Designing a minibinder against a Rhodospirillales response regulator

The surface covered by the binder was a largely helical patch, hydrophobic in the middle and edged with charged side chains. It belonged to a response regulator from Rhodospirillales, possibly a single domain of that protein. Every structure and outcome described here came from model predictions, and none from experiment.

Target sequence: MIDAPVKRVLVIDDDQGFRDFARDAALSQGWAVETAANGQGGCTAFTRFKPDVVVLDIVMPEMDGFEVLRWFAQSGAVAKFIVLTGYNPDYANAAEKLGGAMGLNQVQMLTKPVRLATLVAAIAG

Starting binder, 72 residues: SYSLEEIARILESEEIKSIVKEMPPIQRRFYKILKEVFEELIAEGGSDRPIPELFEAFLAIVNRFIEEKAAQ

A model of the two together, with the target as the first chain:
């Protein structure tokens, strides 16, 4: 039986508390993890780190999550995207549809606040 | 469902532009990205991607904004 490769998780969120929470969650699972505080940092980290899963907050002050999703689609990114939203379901739906329209093949939505088990299951799946 | 020509016409309409101008920054940025995506797909001669569904998601955001503004 072939051992599964170590999952590589990139977390893009402007909230340090969430970045720390997500990092600890990923490390508890034995996954490689990197974080970025904004969209520019996220795009740079994506190129260098080559993640299997991207956890992305749709609302960020300097570069919104829609712009980040578009960048990933245009760059030919092959990863699962977990998009975090507040309580506004219209933005969650819009992000999913935008990802699909731009050719991203795996986009999953989660609503903040997110529980540890929910985040881990989304990344693992 | 909407054709790409109908979507382009609606996105360029003065009605939509004036509503978008009043929206919060994140919604305005989504509109800008949406227009650019539609323009690319039209230039490619259409697509089998879920473009009408994306446009409907945009319209849902517009309609919610109008409703919230009217409730003020």
């Amino acid at each position: 039986m072939i051992d599964a490769p170590v999952k590589r998780v990139l977390v893009i969120d402007d909230d340090q508390g969430f970045r720390d929470f997500a990092r600890d969650a990923a490390l508890s699972q034995g996954w490689a993890v990197e974080t970025a505080a904004n969209g520019q940092g996220g795009c740079t980290a994506f190129t260098r780190f080559k993640p299997d899963v991207v956890v992305l907050d749709i609302v960020m002050p300097e570069m919104d999550g829609f712009e980040v999703l578009r960048w990933f689609a245009q760059s030919g990114a092959v990863a699962k995207f977990i998009v975090l939203t507040g309580y506004n379901p219209d933005y969650a739906n819009a992000a999913e549809k935008l990802g699909g329209a731009m050719g991203l093949n795996q986009v999953q939505m989660l609503t903040k606040p997110v529980r540890l088990a929910t985040l881990v299951a989304a990344i693992a799946g | 469902s909407y054709s790409l020509e109908e979507i382009a016409r609606i996105l360029e309409s003065e009605e939509i532009k004036s509503i978008v101008k009043e929206m919060p920054p994140i919604q305005r940025r989504f509109y800008k990205i949406l227009k650019e995506v539609f323009e690319e797909l039209i230039a490619e001669g259409g697509s089998d991607r879920p473009i009408p569904e994306l446009f409907e998601a945009f319209l849902a955001i517009v309609n919610r904004f109008i409703e919230e503004k009217a409730a003020q």

The hydrophobic middle included target residues V59, F66, Y91, A94, L98, A101 and M102, with D64, E67, R70, D90 and K97 around it. The binder met this surface with its third and fourth helices. Mutations always refer to the binder, and each design was built on and compared with the template, meaning the best design up to that point.

The first design combined R29->N, F30->I, E36->W and R49->W, and it ranked lower than the starting binder. The original residues had contacted target D64, the F66/A94/L98 patch, R70 and A101, respectively. The variant could not be placed reliably on the target, so its contacts were unknown and no single mutation could be blamed.

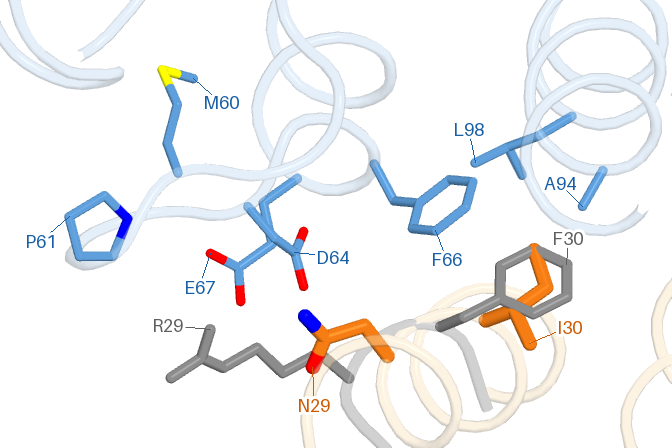
R29->N and F30->I laid onto the earlier design's pose near target D64, F66, E67, A94 and L98, with old side chains gray, new ones orange and target residues blue. Each close-up shows one of several predicted models, with close polar atoms joined by dashes; some don't hold up in repeat predictions, and the text doesn't count them.

P50->A outperformed the starting binder in silico and became the template. Proline had rested against target G100 and A101, whereas alanine touched only A101. Binder R49 lost its hold on A101, but E53 formed a salt bridge to target K97, E40 hydrogen-bonded to target Q74, and A57 reached target N93. Removing the rigid ring may have let the fourth helix settle differently.

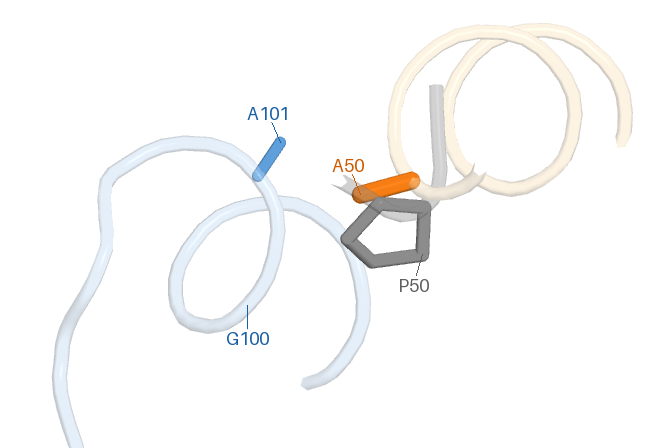
P50->A beside target G100 and A101.

With A60->I and I61->M, the next design was superior by the score, and both were kept. Isoleucine at 60 packed against target D90, which alanine had only grazed. Methionine at 61 retained target D90 and Y91 and added F66, plausibly because its flexible chain could reach further. Binder A57 and R64 lost packing against target N93 and D90, respectively. The two mutations' contributions could not be separated.

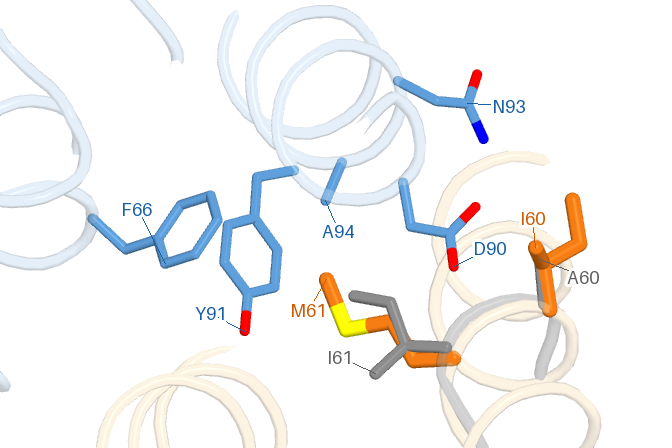
I61->M and A60->I with target F66, D90, Y91, N93 and A94.

E53->I ranked far lower and was discarded. Glutamate had both lain along target K97 and paired with its charge, and without it no dependable binding arrangement emerged. Isoleucine offers a lysine no charge partner and favors helices less, and either could have mattered.

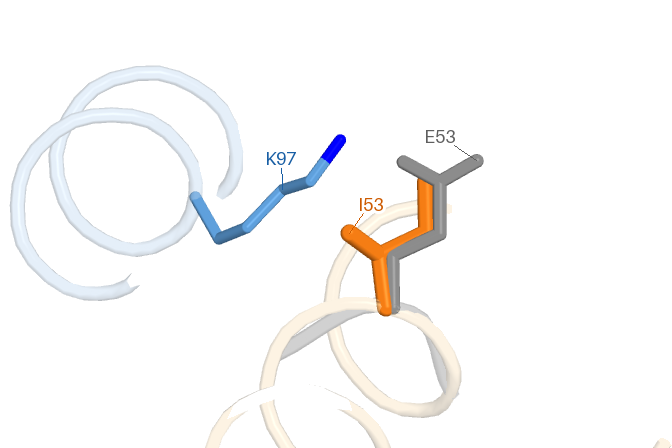
E53->I laid onto the earlier design's pose beside target K97.

The design carrying L34->V was expected to be a much stronger binder and took over as template. Neither side chain touched the target consistently. Elsewhere, binder R29 gained a salt bridge to target D64, F30 packed against L98, and I33 against R70. Binder E36 and A50 lost packing on target R70 and A101, and the E53 salt bridge to K97 lapsed. The smaller residue may have acted indirectly, by adjusting how the third helix sat within the binder.

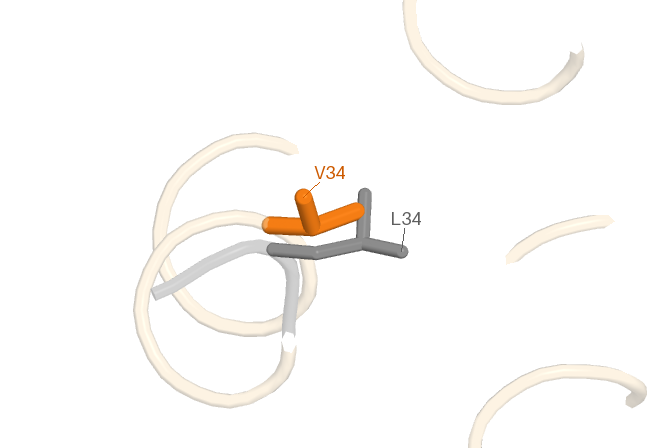
L34->V, with no target residue close enough to be drawn.

L41->I together with R49->E ranked higher, and both were carried forward. Isoleucine only brushed target A101, and position 49 had no lasting target contact with either charge. Binder V37 gained packing on target R70, A50 returned to A101, and E53 recovered its salt bridge to K97. The benefit again seemed indirect.

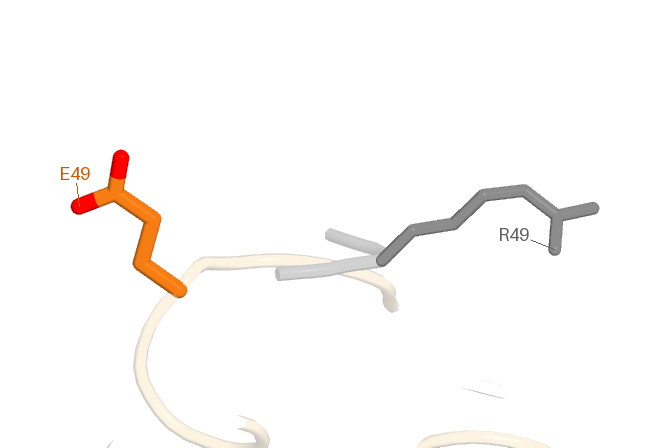
R49->E with the old binder laid onto the new pose and no target residue close enough to be drawn.

Q27->E and F65->H left the ranking essentially unchanged and were not adopted. Glutamate hydrogen-bonded to target Y91 and packed against it just as glutamine had, consistent with both being able to accept a bond from a tyrosine hydroxyl. Position 65 stayed off the target, while binder I41 settled against target A101.

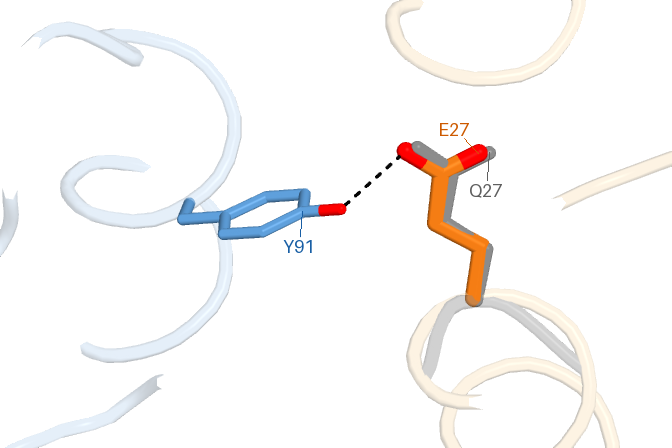
Q27->E beside target Y91.

The pair F30->T and V37->Y underperformed badly in silico, leaving the template in place. F30 had covered target F66, A94 and L98, and V37 had sat against R70 and M102. The variant yielded no trustworthy pose. A small polar threonine might have left the hydrophobic patch uncovered, or tyrosine might have been too bulky for the valine's space.

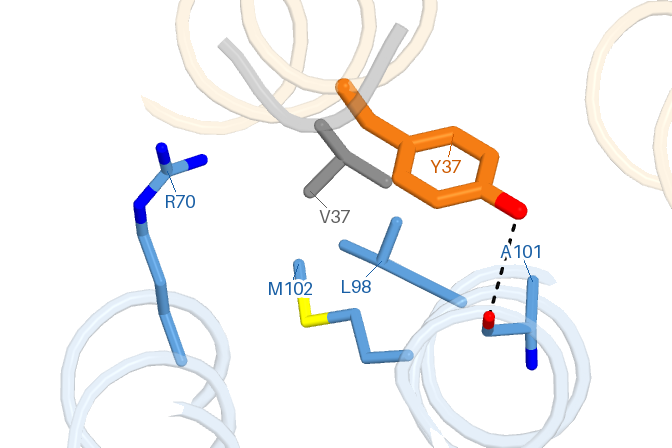
V37->Y with target R70, L98, A101 and M102.

A design with A8->G, Q27->E, F38->H and E39->S scored about level with the template, which was retained. Positions 8, 38 and 39 made no regular target contact before or after, and binder V37 lost its packing on target R70. E27 again preserved both interactions with target Y91, suggesting that either an amide or a carboxylate could serve there.

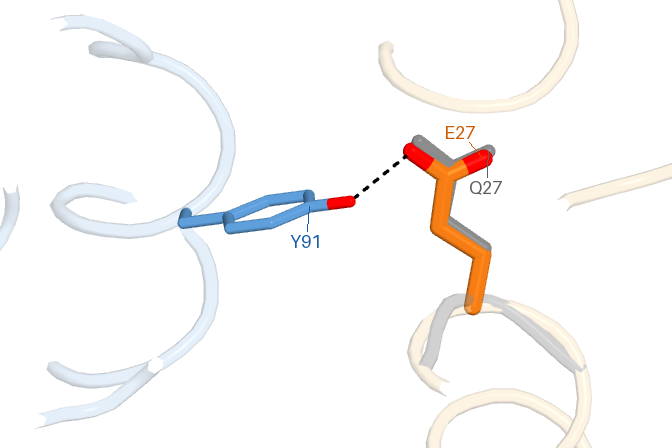
Q27->E and its target neighbor Y91.

A57->E was inferior by the score and was dropped. Alanine had packed on target A94 and K97. Glutamate kept these and added N93, but formed no salt bridge with the lysine, while binder I60 lost its packing on target D90. Placing a larger, unpaired charge in this close approach probably cost more than the extra contact returned.

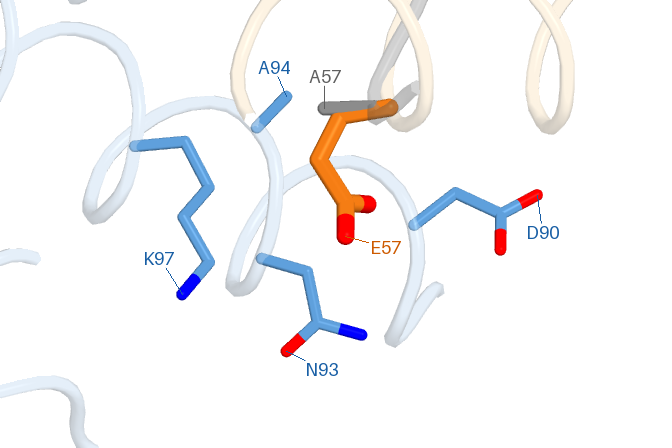
A57->E among target D90, N93, A94 and K97.

Combining I60->A with M61->F gave a design predicted to be a much weaker binder, and it was set aside. Alanine scarcely reached target D90. Phenylalanine kept Y91 and gained D90 and A94, but gave up methionine's contact with F66. Binder R29 and E36 gained packing on target D64 and R70, while V37 and L54 lost it on R70 and A101. The rigid ring may have shifted the helices, although its effect was not isolated.

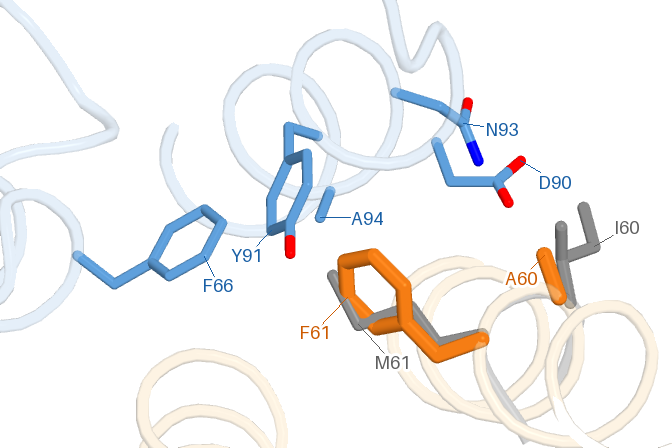
M61->F and I60->A with target F66, D90, Y91, N93 and A94.

R29->N, I51->M, P52->V and I60->N together outperformed the template in silico and replaced it. At 29, arginine's salt bridges to target D64 and E67 became hydrogen bonds from asparagine, so a neutral donor could evidently serve this acidic pair. Positions 51 and 52 stayed off the target, and N60 only skimmed D90 and N93. Binder R64 regained packing on target D90, A57 moved from A94 to N93, and V37 left R70. No single mutation could be credited, but the result showed that N29, also present in the first design, could be accommodated.

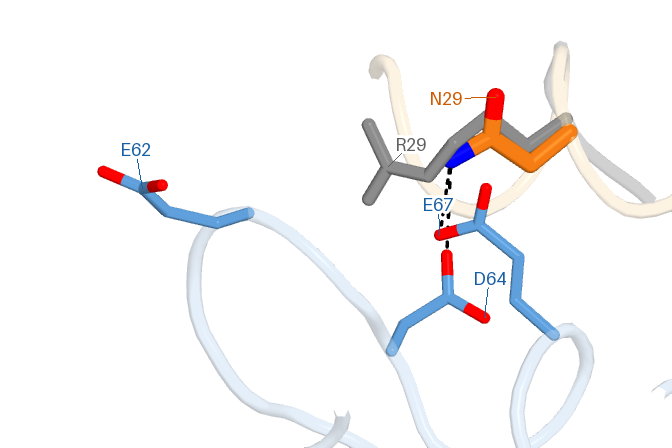
R29->N near target E62, D64 and E67.

The set I41->Y, A50->L, A57->M and M61->W ranked lower and was not kept. Tyrosine at 41 made no sustained target contact, but the other three spread further: L50 added target G100, M57 added A94, and W61 added F66, D90 and A94. Meanwhile binder E53 and R64 lost packing on target K97 and D90. The added bulk may have propped the fourth helix away from these partners.

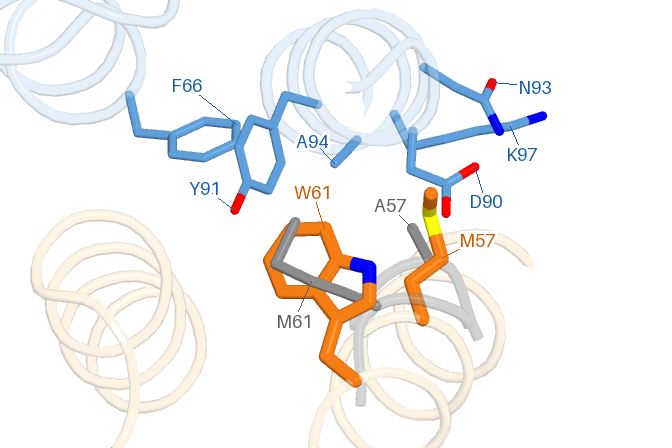
M61->W and A57->M with target F66, D90, Y91, N93, A94 and K97.

By the score, I26->H was far inferior, and the template stood. Isoleucine had nestled among target I58, V59, D64, F66 and Y91. Histidine gained a hydrogen bond to D64 but lost I58 and F66, and binder Q27 lost its hydrogen bond to target Y91. New packing by binder N29 on target D64 and M61 on D90 did not compensate. A flat, polar ring appeared to be a poor substitute in this mostly hydrophobic pocket.

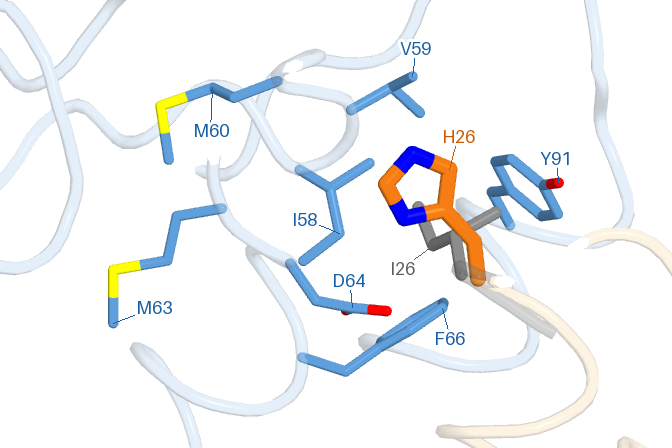
I26->H among target I58, V59, D64, F66 and Y91.

F30->Y with L54->Q underperformed in silico and went no further. Position 30 still touched target F66, A94 and L98, and position 54 still touched K97, L98 and A101, so the contacts did not explain the drop. Both mutations brought polar groups against a hydrophobic surface, where shedding water without gaining a hydrogen bond would be costly.

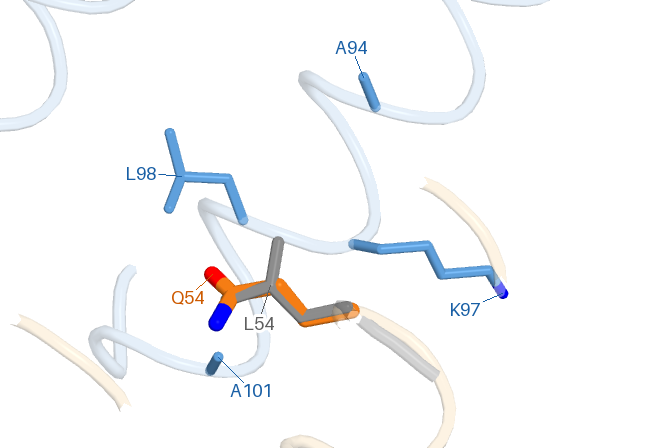
L54->Q with target A94, K97, L98 and A101.

E49->K made no appreciable difference to the ranking, so glutamate stayed. Neither residue engaged the target, and the tolerance of a charge reversal suggested that charge mattered little here.

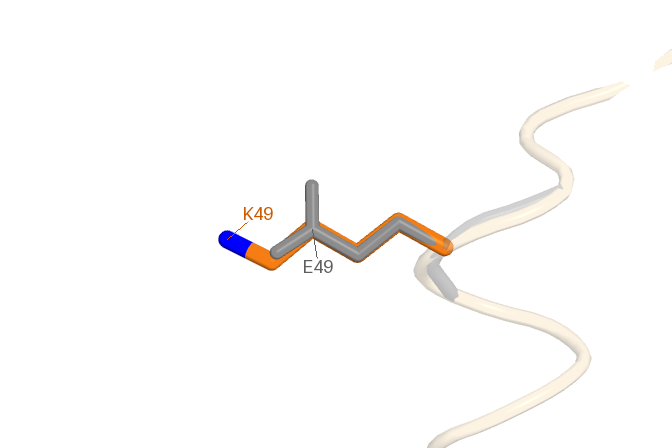
E49->K, with no target residue near enough to be drawn.

The design with F30->W and R64->N was expected to be a weaker binder and was rejected. Tryptophan kept target F66 and A94 but lost L98. Asparagine at 64 replaced the salt bridge to target D90 with a hydrogen bond and no longer reached P89. Binder N60 and M61 picked up contacts with D90, while A57 lost target N93. A poorer ring fit, the missing charge pair, or both could have been responsible.

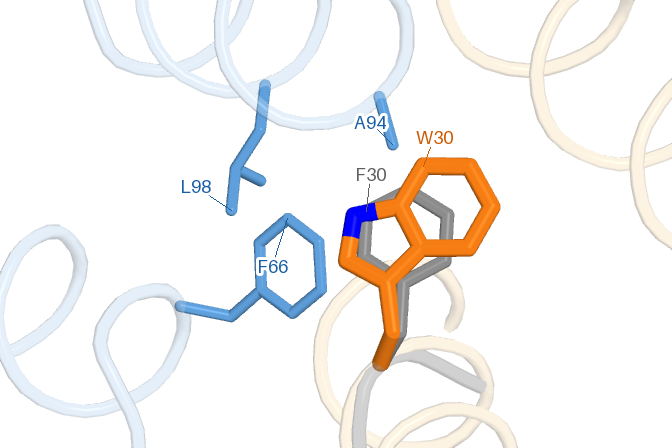
F30->W against target F66, A94 and L98.

L54->G ranked much lower and was not retained. Leucine had packed against target K97, L98 and A101, whereas glycine hardly touched the first two, and binder A57 slid from target N93 to A94. Removing the side chain probably left a hydrophobic gap and may also have loosened the helix.

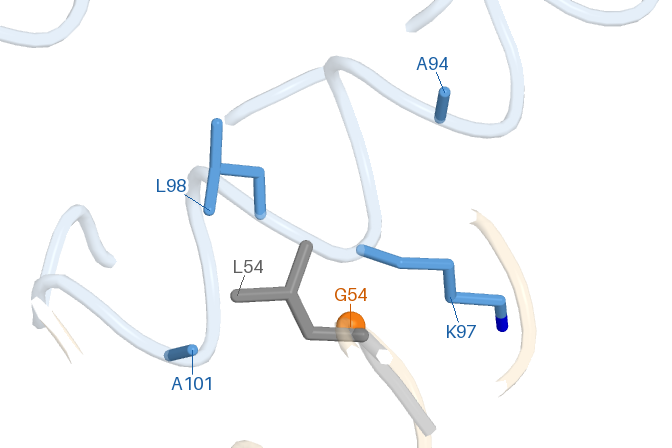
L54->G facing target A94, K97, L98 and A101.

The best design overall was therefore the last template, which carried R29->N, L34->V, L41->I, R49->E, P50->A, I51->M, P52->V, A60->N and I61->M. It ranked far higher than the start, and its interface was predicted with confidence.

Final sequence: SYSLEEIARILESEEIKSIVKEMPPIQRNFYKIVKEVFEEIIAEGGSDEAMVELFEAFLNMVNRFIEEKAAQ

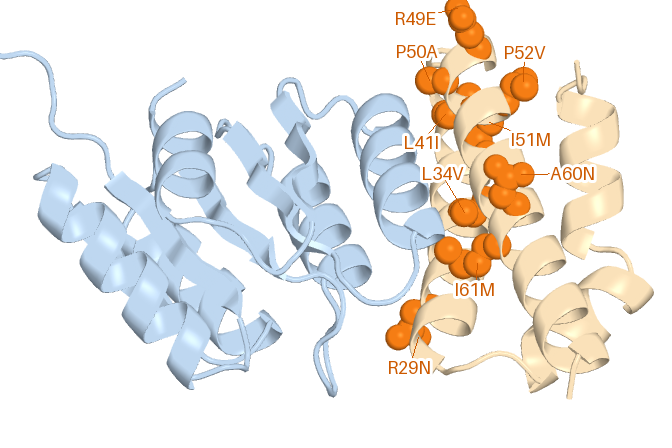
The whole final complex, with the target pale blue, the binder pale orange and side chains that differ from the start as orange spheres.

For this target, the predictions favored a closely fitted hydrophobic center. Binder I26 filled the pocket by target I58, V59, F66 and Y91, and L54 covered K97, L98 and A101. Histidine at the former and glycine at the latter were each very costly. Binder F30 lay on target F66, A94 and L98, and every design replacing it fared worse, although always with other mutations present. Binder I33 and V37 extended this surface toward target M102. Along the fourth helix, the predictions favored alanine at 50 and 57 and flexible methionine at 61.

At the rim, they favored complementary polar groups: binder Q27 or E27 for target Y91, a hydrogen-bond donor at 29 for D64 and E67, E53 for K97, and R64 for D90. Binder E36 and E40 paired with target R70, though neither was tested alone. The changes to avoid were polar or undersized residues in the center, isoleucine at 53, glutamate at 57 and, less certainly, large rings at 37 and 61. Extra contacts did not by themselves improve a design, while a small change away from the target, L34->V, brought a large predicted gain.